A minibinder for the fungal UPF0538 protein C2C4.04c

Target, UPF0538 protein C2C4.04c: MTGATLTVRVIRNFEYRTLKNVVFHDIDLATTTVDQFKKIIDERIQTDPSLKIYRTTHFDTLKIYVKAQQHKTQNLAINLDHDDWILNDGAKTLSLCGIENETELSYFELAAYKAYQANPVQKWL

Starting minibinder, 84 residues: NSYFNNGGQKKVMKKVYQILSNYFDKEDTDFPHEQIDKRVATLTKGEVPEFKKKLIEILKQHSGSKKTAKKIANQIMKELKKLQ

Predicted complex (target, then binder):
């Protein structure tokens, strides 16, 4: 009954792919709800000096980025093909959402994700 | 023909990667030297000013500081000039 390690892609914006990978250890998947985990991530954003530029984003949505043992998508920030991987029920435990040890997630503002999904223009070089 | 394609691109891009790694973790973005490398291979002379402008804007988004972004961009452009 050891806690899980989860990696969260905290996304400031999609068009520039401004994100930070943040690792959380010892997460109890059977008892931690989606809403509780969001609070854990939010607290890390407010306290970690490396995450200062992320404090102006109103994060509201978690989505599975890659499940354990699966191939990563070509998009390094978010998986555009799996809207069913959005964790819509904040009262569900992480295990009931299908999250396992070493699962990777994206944490973002839903309105920004929907705008990007409708017009996925990259502002790259 | 690209403006910067003068041979030795692999060696120069290794230095660009080192510059970026001083400021960013490799897992934080797909902004590593690979994006720059691919663009430099196709960049024409007329596109160089806009390339630098876009580079500064991307670096600003990732660093949160225009001063830092310009510093990094200038270091990168100095290395890329070796490909002229």
């Amino acid at each position: 009954m050891t806690g899980a390690t989860l990696t969260v892609r905290v996304i400031r914006n999609f068009e520039y792919r401004t994100l930070k990978n943040v690792v959380f250890h010892d997460i109890d998947l059977a008892t931690t709800t989606v809403d509780q985990f969001k609070k854990i991530i939010d607290e890390r954003i407010q306290t970690d000096p490396s995450l200062k530029i992320y404090r102006t984003t109103h994060f509201d949505t978690l989505k599975i980025y890659v499940k354990a043992q699966q191939h990563k998508t070509q998009n390094l920030a978010i998986n555009l093909d799996h809207d069913d991987w959005i964790l819509n029920d904040g009262a569900k435990t992480l295990s009931l959402c299908g999250i396992e040890n070493e699962t990777e997630l994206s944490y973002f503002e839903l309105a920004a994700y929907k705008a990007y999904q409708a017009n996925p223009v990259q502002k790259w070089l | 023909n690209s403006y910067f394609n003068n041979g030795g691109q692999k060696k120069v891009m290794k230095k660009v990667y080192q510059i970026l790694s001083n400021y960013f973790d490799k897992e934080d973005t797909d902004f590593p030297h690979e994006q720059i490398d691919k663009r430099v291979a196709t960049l024409t002379k007329g596109e160089v000013p806009e390339f630098k402008k876009k580079l500064i804007e991307i670096l600003k988004q990732h660093s949160g500081s225009k001063k830092t972004a310009k510093k990094i961009a200038n270091q990168i452009m100095k290395e890329l000039k070796k490909l002229q």

The site on the target combined strand residues (Arg12, Asn13, Arg17, Thr18 and Lys20), the loop residue Tyr16, and a hydrophobic tail ending in Trp124 and Leu125. In the starting design, the binder's second and third helices met the tail, with Ile36, Arg39, Phe51, Leu55 and Ile58 gathered around target Leu125. The third helix also ran past target Tyr16, while a binder loop supplied salt bridges from Asp28 to target Lys20 and from Asp30 to target Arg17.

All structures and outcomes here reflect a computational prediction of the interface, with nothing measured in a laboratory. Each design was made from, and compared with, the best one so far, called the baseline.

1. Ile58His scored far above the starting design and became the baseline. In the binder's third helix, isoleucine had lain against target Tyr16, Trp124 and Leu125. Histidine kept these neighbours, reached target Lys123 and hydrogen-bonded to its backbone. Elsewhere, binder Gln35 gained a hydrogen bond to the backbone of target Leu125, and binder Gln61 lost one to target Arg12. A flat ring with polar nitrogens probably suited a spot where aromatic side chains bordered exposed backbone.

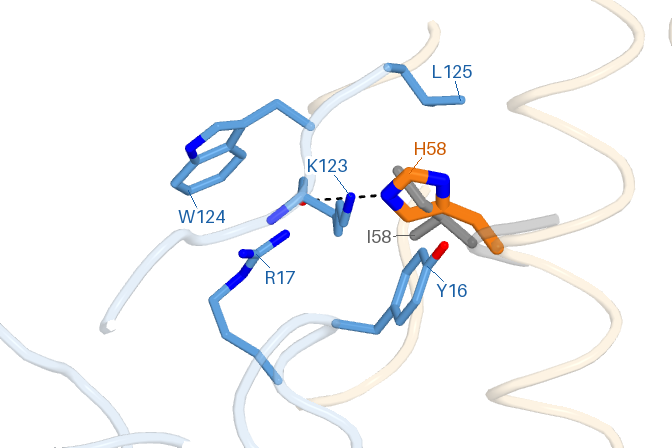
Ile58His beside target Tyr16, Lys123, Trp124 and Leu125, with the old side chain in gray, the new one in orange and target residues in blue. In every panel, a dashed line is a polar contact in that particular model; the description keeps to bonds found in a majority of the models.

2. With Asp25Glu, the modelled interface was essentially unchanged, and the baseline stood. The aspartate, in a binder loop, had formed a salt bridge with target Lys20, which the longer glutamate only grazed. Meanwhile binder Asp30 gained a salt bridge to target Arg17, and binder Thr29 met target Leu19. These gains may have offset the loss, or the original bridge may have mattered little.

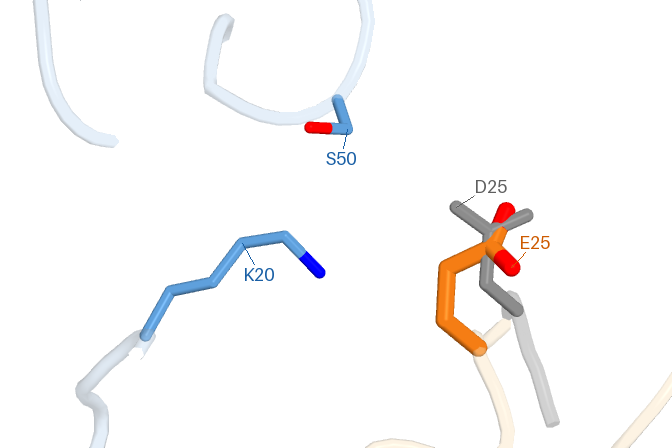
Asp25Glu with target Lys20 and Ser50.

3. Asp30Glu, Asp37Ser, Arg39Asp and Gln61His together improved the modelled interface, and all were carried into the new baseline. In the binder loop, Glu30 rested against target Arg17, Leu19 and Leu76, a surface that aspartate had scarcely reached. In the second helix, position 37 made no lasting contact in either form, while Asp39 hydrogen-bonded to target Trp124 in place of arginine's bond to the Leu125 backbone. In the third helix, His61 lost glutamine's bond to target Asn13 but stayed against Tyr16, and its backbone bonded to target Thr18 as well as Arg12.

Binder Pro32 and Ile36 also gained contact with target Trp124, as binder Phe51 and Lys54 left target Leu125. This shift toward the large indole ring may have helped, but no single replacement could be credited.

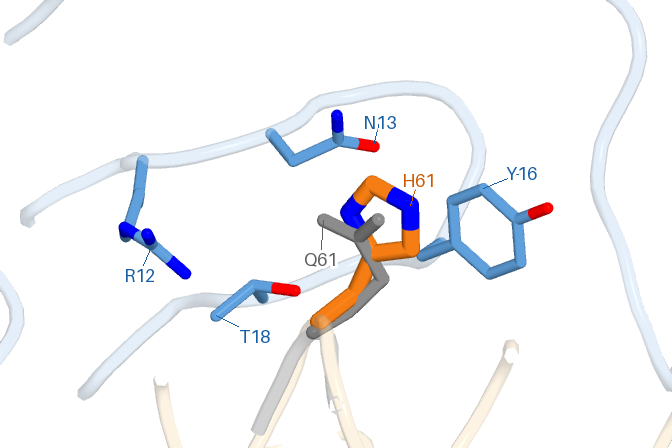
Gln61His with target Arg12, Asn13, Tyr16 and Thr18.

4. The design combining Pro32Leu, Gln35Arg, His61Asn and His62Tyr scored far below the baseline. Leu32 lost the loop proline's contact with target Trp124, and Arg35 touched target Asn75 and Trp124 where glutamine had touched Trp124 and Leu125. Binder Asn61 lacked the backbone bond to target Thr18, and the hydrogen bond from position 62 moved from the backbone of target Tyr16 to that of Arg17. Binder Asp28 also lost its backbone pairing with target Asn21. With so much disturbed, the cause could not be narrowed to one replacement.

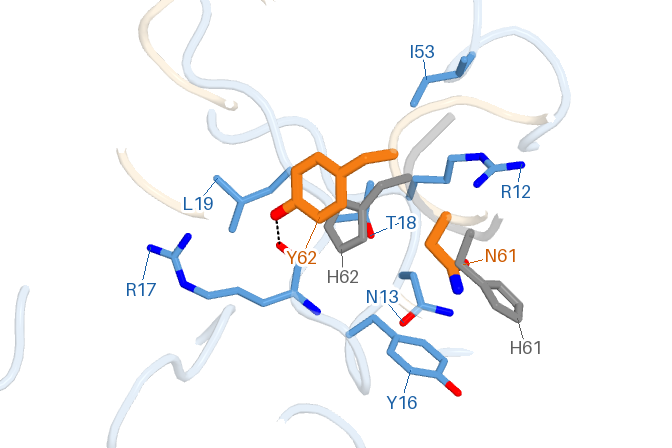
His61Asn and His62Tyr with target Arg12, Asn13, Tyr16, Arg17 and Thr18.

5. The modelled interface deteriorated sharply with His62Gly. This third-helix histidine had leaned on target Thr18 and hydrogen-bonded to the backbone of target Tyr16. The variant could not be placed reliably on the target, so its contacts were unknown. Glycine has no side chain for either job and tends to loosen helices, and both effects may have counted.

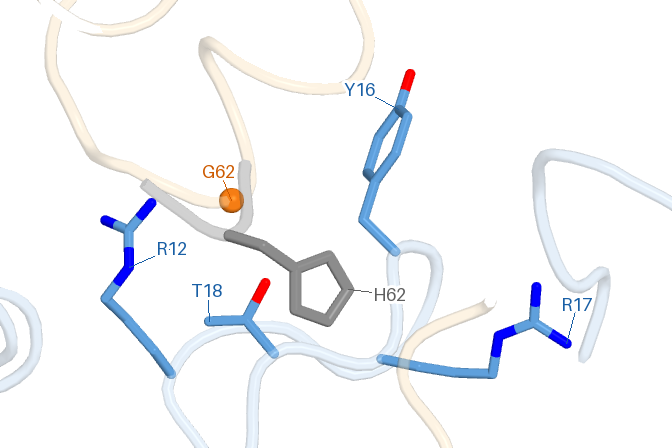
His62Gly with target Arg12, Tyr16, Arg17 and Thr18.

6. Gln35Pro, His58Ala, His61Gln and His62Gln, made together, scored far below the baseline. Binder Pro35 still touched the target's tail, but Ala58 no longer reached target Lys123. Binder Gln61 kept only its contact with target Tyr16, while Gln62 took over hydrogen bonds to target Arg12 and Thr18. The whole binder shifted, and its Asp28 lost its links to target Lys20 and Asn21. Removing the histidine rings and putting proline in a helix were both plausible causes, which this design could not separate.

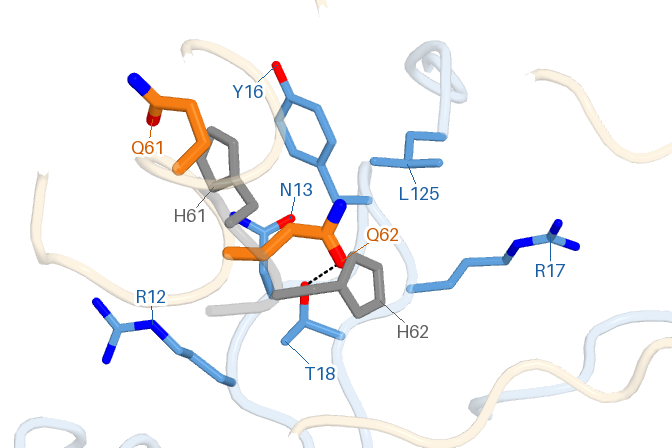
His62Gln and His61Gln with target Arg12, Asn13, Tyr16, Arg17, Thr18 and Leu125.

7. Pro32Ala caused a large deterioration in the modelled interface. Proline had rested on target Trp124, whereas alanine found no stable partner. Binder Asp28 lost its backbone pairing with target Asn21, and binder Phe31 replaced Glu30 against target Arg17, just as in the design containing Leu32. Proline probably both offered a ring to the indole and held the loop in shape.

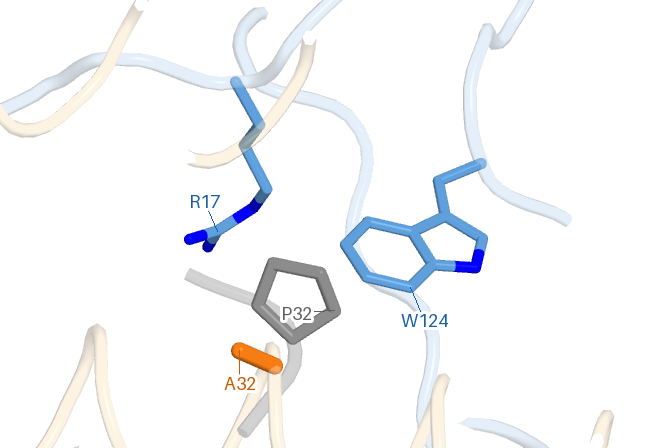
Pro32Ala with target Arg17 and Trp124.

8. His61Phe scored far below the baseline. Phenylalanine retained the contact with target Tyr16 and the backbone bond to target Arg12, and it also touched Asn13. Its backbone bond to target Thr18 was gone, although binder His62 gained a hydrogen bond to that residue. These modest changes did not readily explain so large a drop.

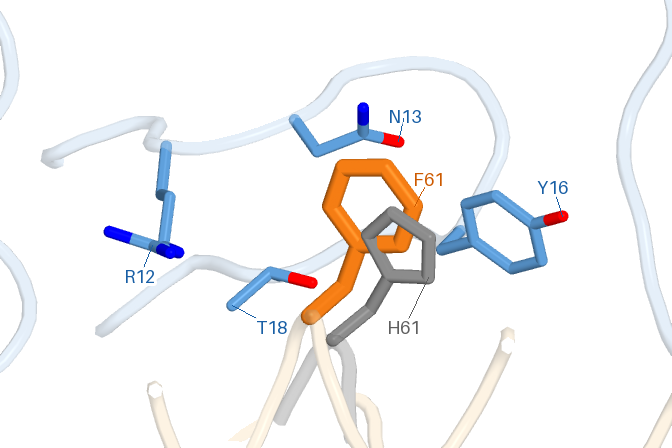
His61Phe with target Arg12, Asn13, Tyr16 and Thr18.

9. With His61Tyr, the modelled interface again deteriorated greatly. No dependable arrangement of the complex emerged to compare with histidine's contacts at target Arg12, Tyr16 and Thr18. Together with phenylalanine, the result suggested that aromatic character was not enough at binder position 61, and that histidine's smaller, polar ring fitted better.

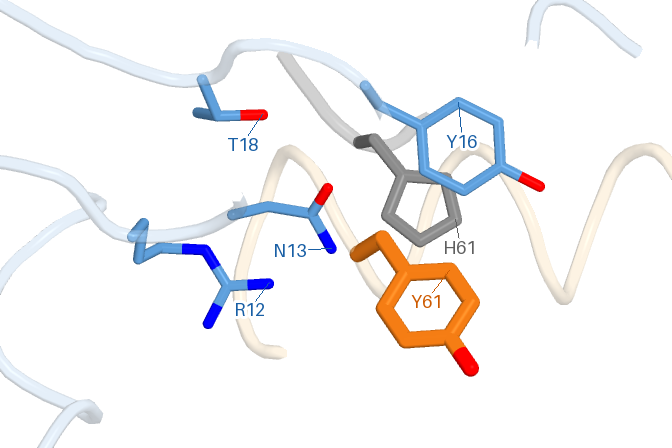
His61Tyr with target Arg12, Asn13, Tyr16 and Thr18.

10. A design carrying Glu30Ile, Pro32Val, Asp39Trp and Leu55Arg scored far below the baseline, and its position on the target was uncertain. Binder Glu30 had covered target Arg17, Leu19 and Leu76, while the other replaced residues had all engaged target Trp124. Losing the proline had already proved costly alone. A bulky ring at position 39 or a charge at the hydrophobic position 55 could have added to the damage.

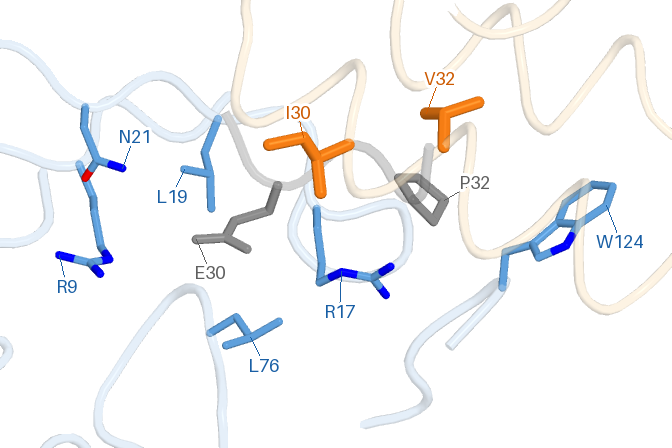
Glu30Ile and Pro32Val, laid onto the baseline's pose, with target Arg17, Leu19, Asn21, Leu76 and Trp124.

11. Leu55Ala made the modelled interface deteriorate severely. Leucine had projected from the binder's third helix onto target Trp124, and with alanine the prediction gave no trustworthy complex. Because alanine is well suited to helices, the loss of hydrophobic bulk was a likelier cause than a weaker helical tendency.

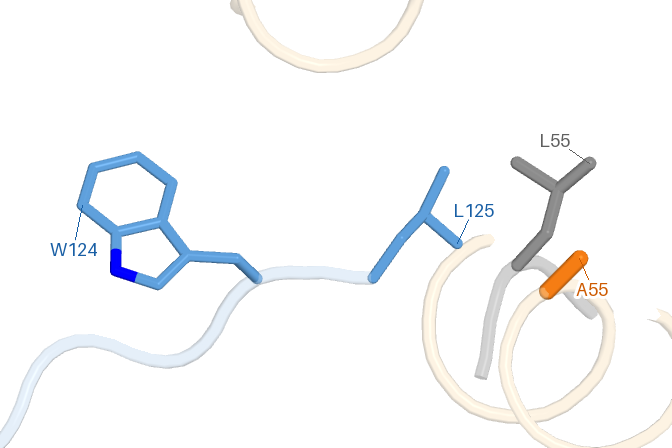
Leu55Ala with target Trp124 and Leu125.

12. The Ile36Tyr design scored far below the baseline. Isoleucine had met target Trp124 from the binder's second helix, and the variant had no reliable placement. Tyrosine is larger, more rigid and tipped with a hydroxyl, so it may have crowded the indole or disturbed the binder's own helix packing.

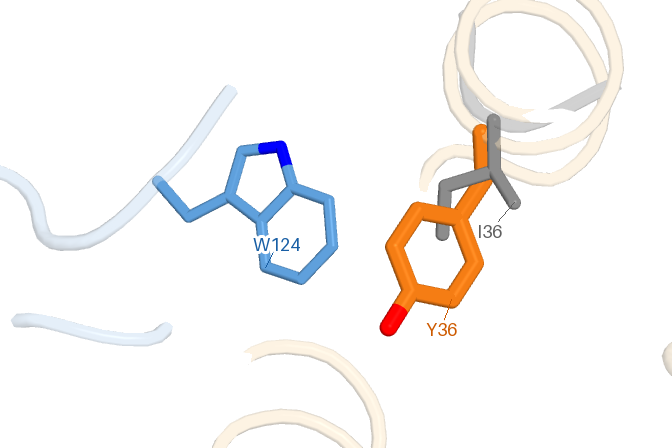
Ile36Tyr with target Trp124.

13. When Ile36Val, Asp39Leu, Phe51Val and Lys54Met were combined, the modelled interface deteriorated steeply. All the original residues had engaged target Trp124, Asp39 through a hydrogen bond and the others through side-chain packing. The new contacts could not be read with confidence. The valines reduced the surface available to the indole, and leucine could not accept its hydrogen bond, though the share of each replacement remained unknown.

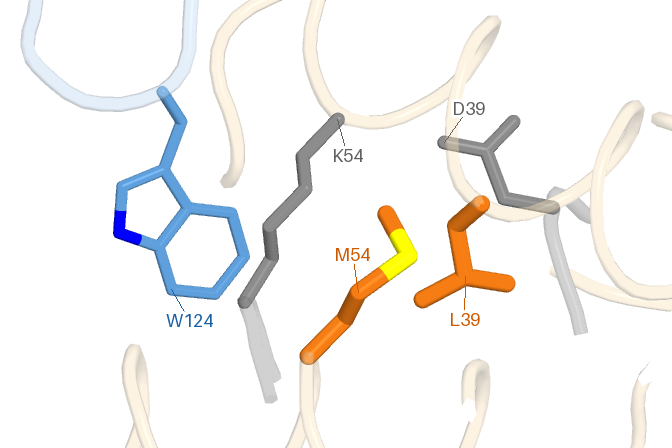
Lys54Met and Asp39Leu with target Trp124.

14. Leu55Val scored below the baseline, by a smaller margin than alanine had. Like leucine, valine touched target Trp124. The order of leucine, then valine, then alanine was consistent with a need for hydrophobic reach at this binder position: a shorter side chain could keep the contact yet fill the space less well.

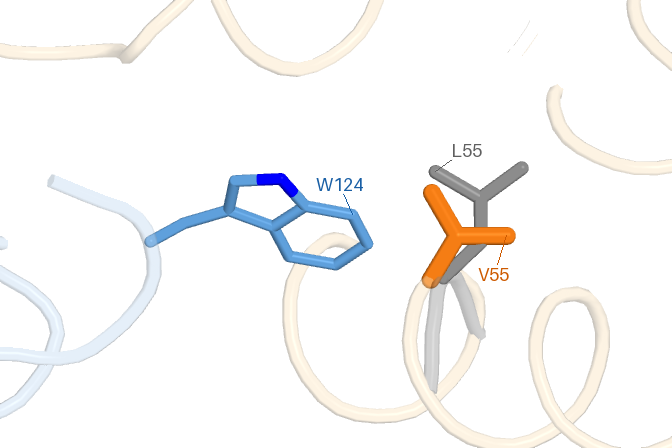
Leu55Val with target Trp124.

15. Gln35Glu improved the modelled interface and was adopted into the baseline. Glutamine, in the binder's second helix, had touched target Trp124 and Leu125, whereas glutamate touched only Leu125. Binder Asp28 also lost its salt bridge to target Lys20, so the contacts did not explain the gain. A longer-range attraction to basic target residues such as Arg17 was one possibility.

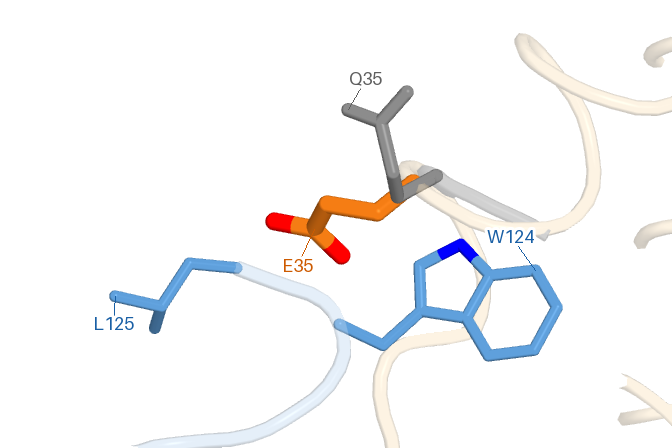
Gln35Glu with target Trp124 and Leu125.

16. His58Val scored far below this new baseline. Valine stayed against target Tyr16 and Trp124 but did not reach Lys123. Binder Asp28 and Glu35 gained salt bridges to target Lys20 and Arg17, respectively, while binder Asp25 lost its bridge and Glu30 left target Arg17. As with isoleucine and alanine here, an aliphatic side chain seemed unable to reproduce histidine's link to target Lys123.

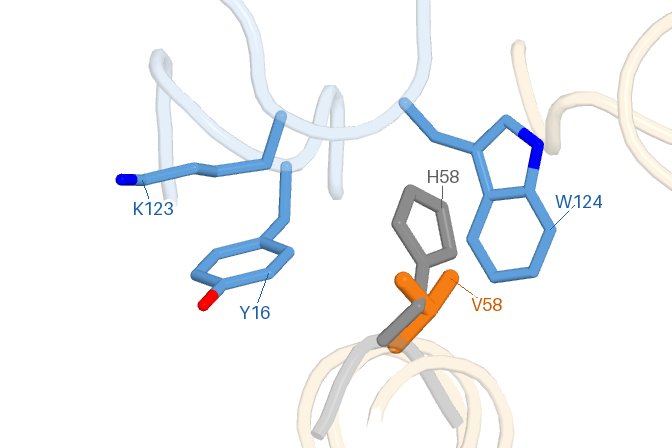
His58Val with target Tyr16, Lys123 and Trp124.

The best design overall was design 15, which carried Asp30Glu, Gln35Glu, Asp37Ser, Arg39Asp, Ile58His and Gln61His. It scored far above the start, and its interface was predicted with confidence.

Final minibinder: NSYFNNGGQKKVMKKVYQILSNYFDKEDTEFPHEEISKDVATLTKGEVPEFKKKLIEHLKHHSGSKKTAKKIANQIMKELKKLQ

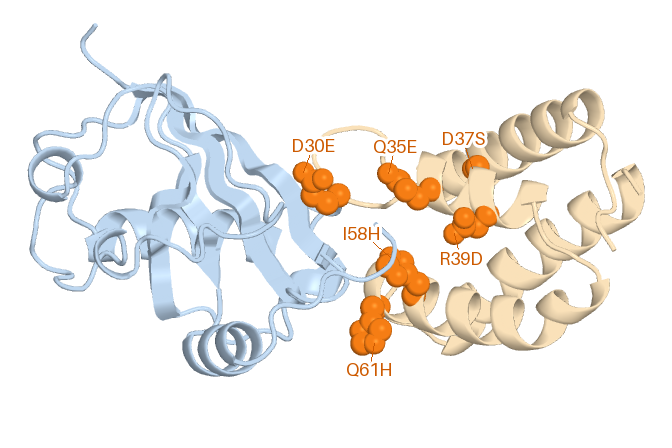
The whole final complex, with the target in pale blue, the binder in pale orange and the side chains that differ from the start as orange spheres.

Against this target, the predictions favored a binder that surrounded Trp124. On the binder, that meant proline at 32, isoleucine at 36, a full-length leucine at 55, further packing from Phe51 and Lys54, and a hydrogen-bond acceptor at 39. Single replacements supported positions 32, 36 and 55, while the others were changed only in groups. Around target Tyr16, the predictions favored binder histidines: at 58 to span across to target Lys123 and Trp124, and at 61 and 62 to combine packing with hydrogen bonds near target Thr18. Glutamate was preferred to glutamine at binder position 35 and, as part of a group, to aspartate at 30, whereas individual salt bridges to target Lys20 appeared dispensable.

The changes to avoid in the binder, by these predictions, were removing Pro32, shortening Leu55, putting larger aromatic rings at 36 or 61, making position 58 aliphatic, and stripping the side chain from His62.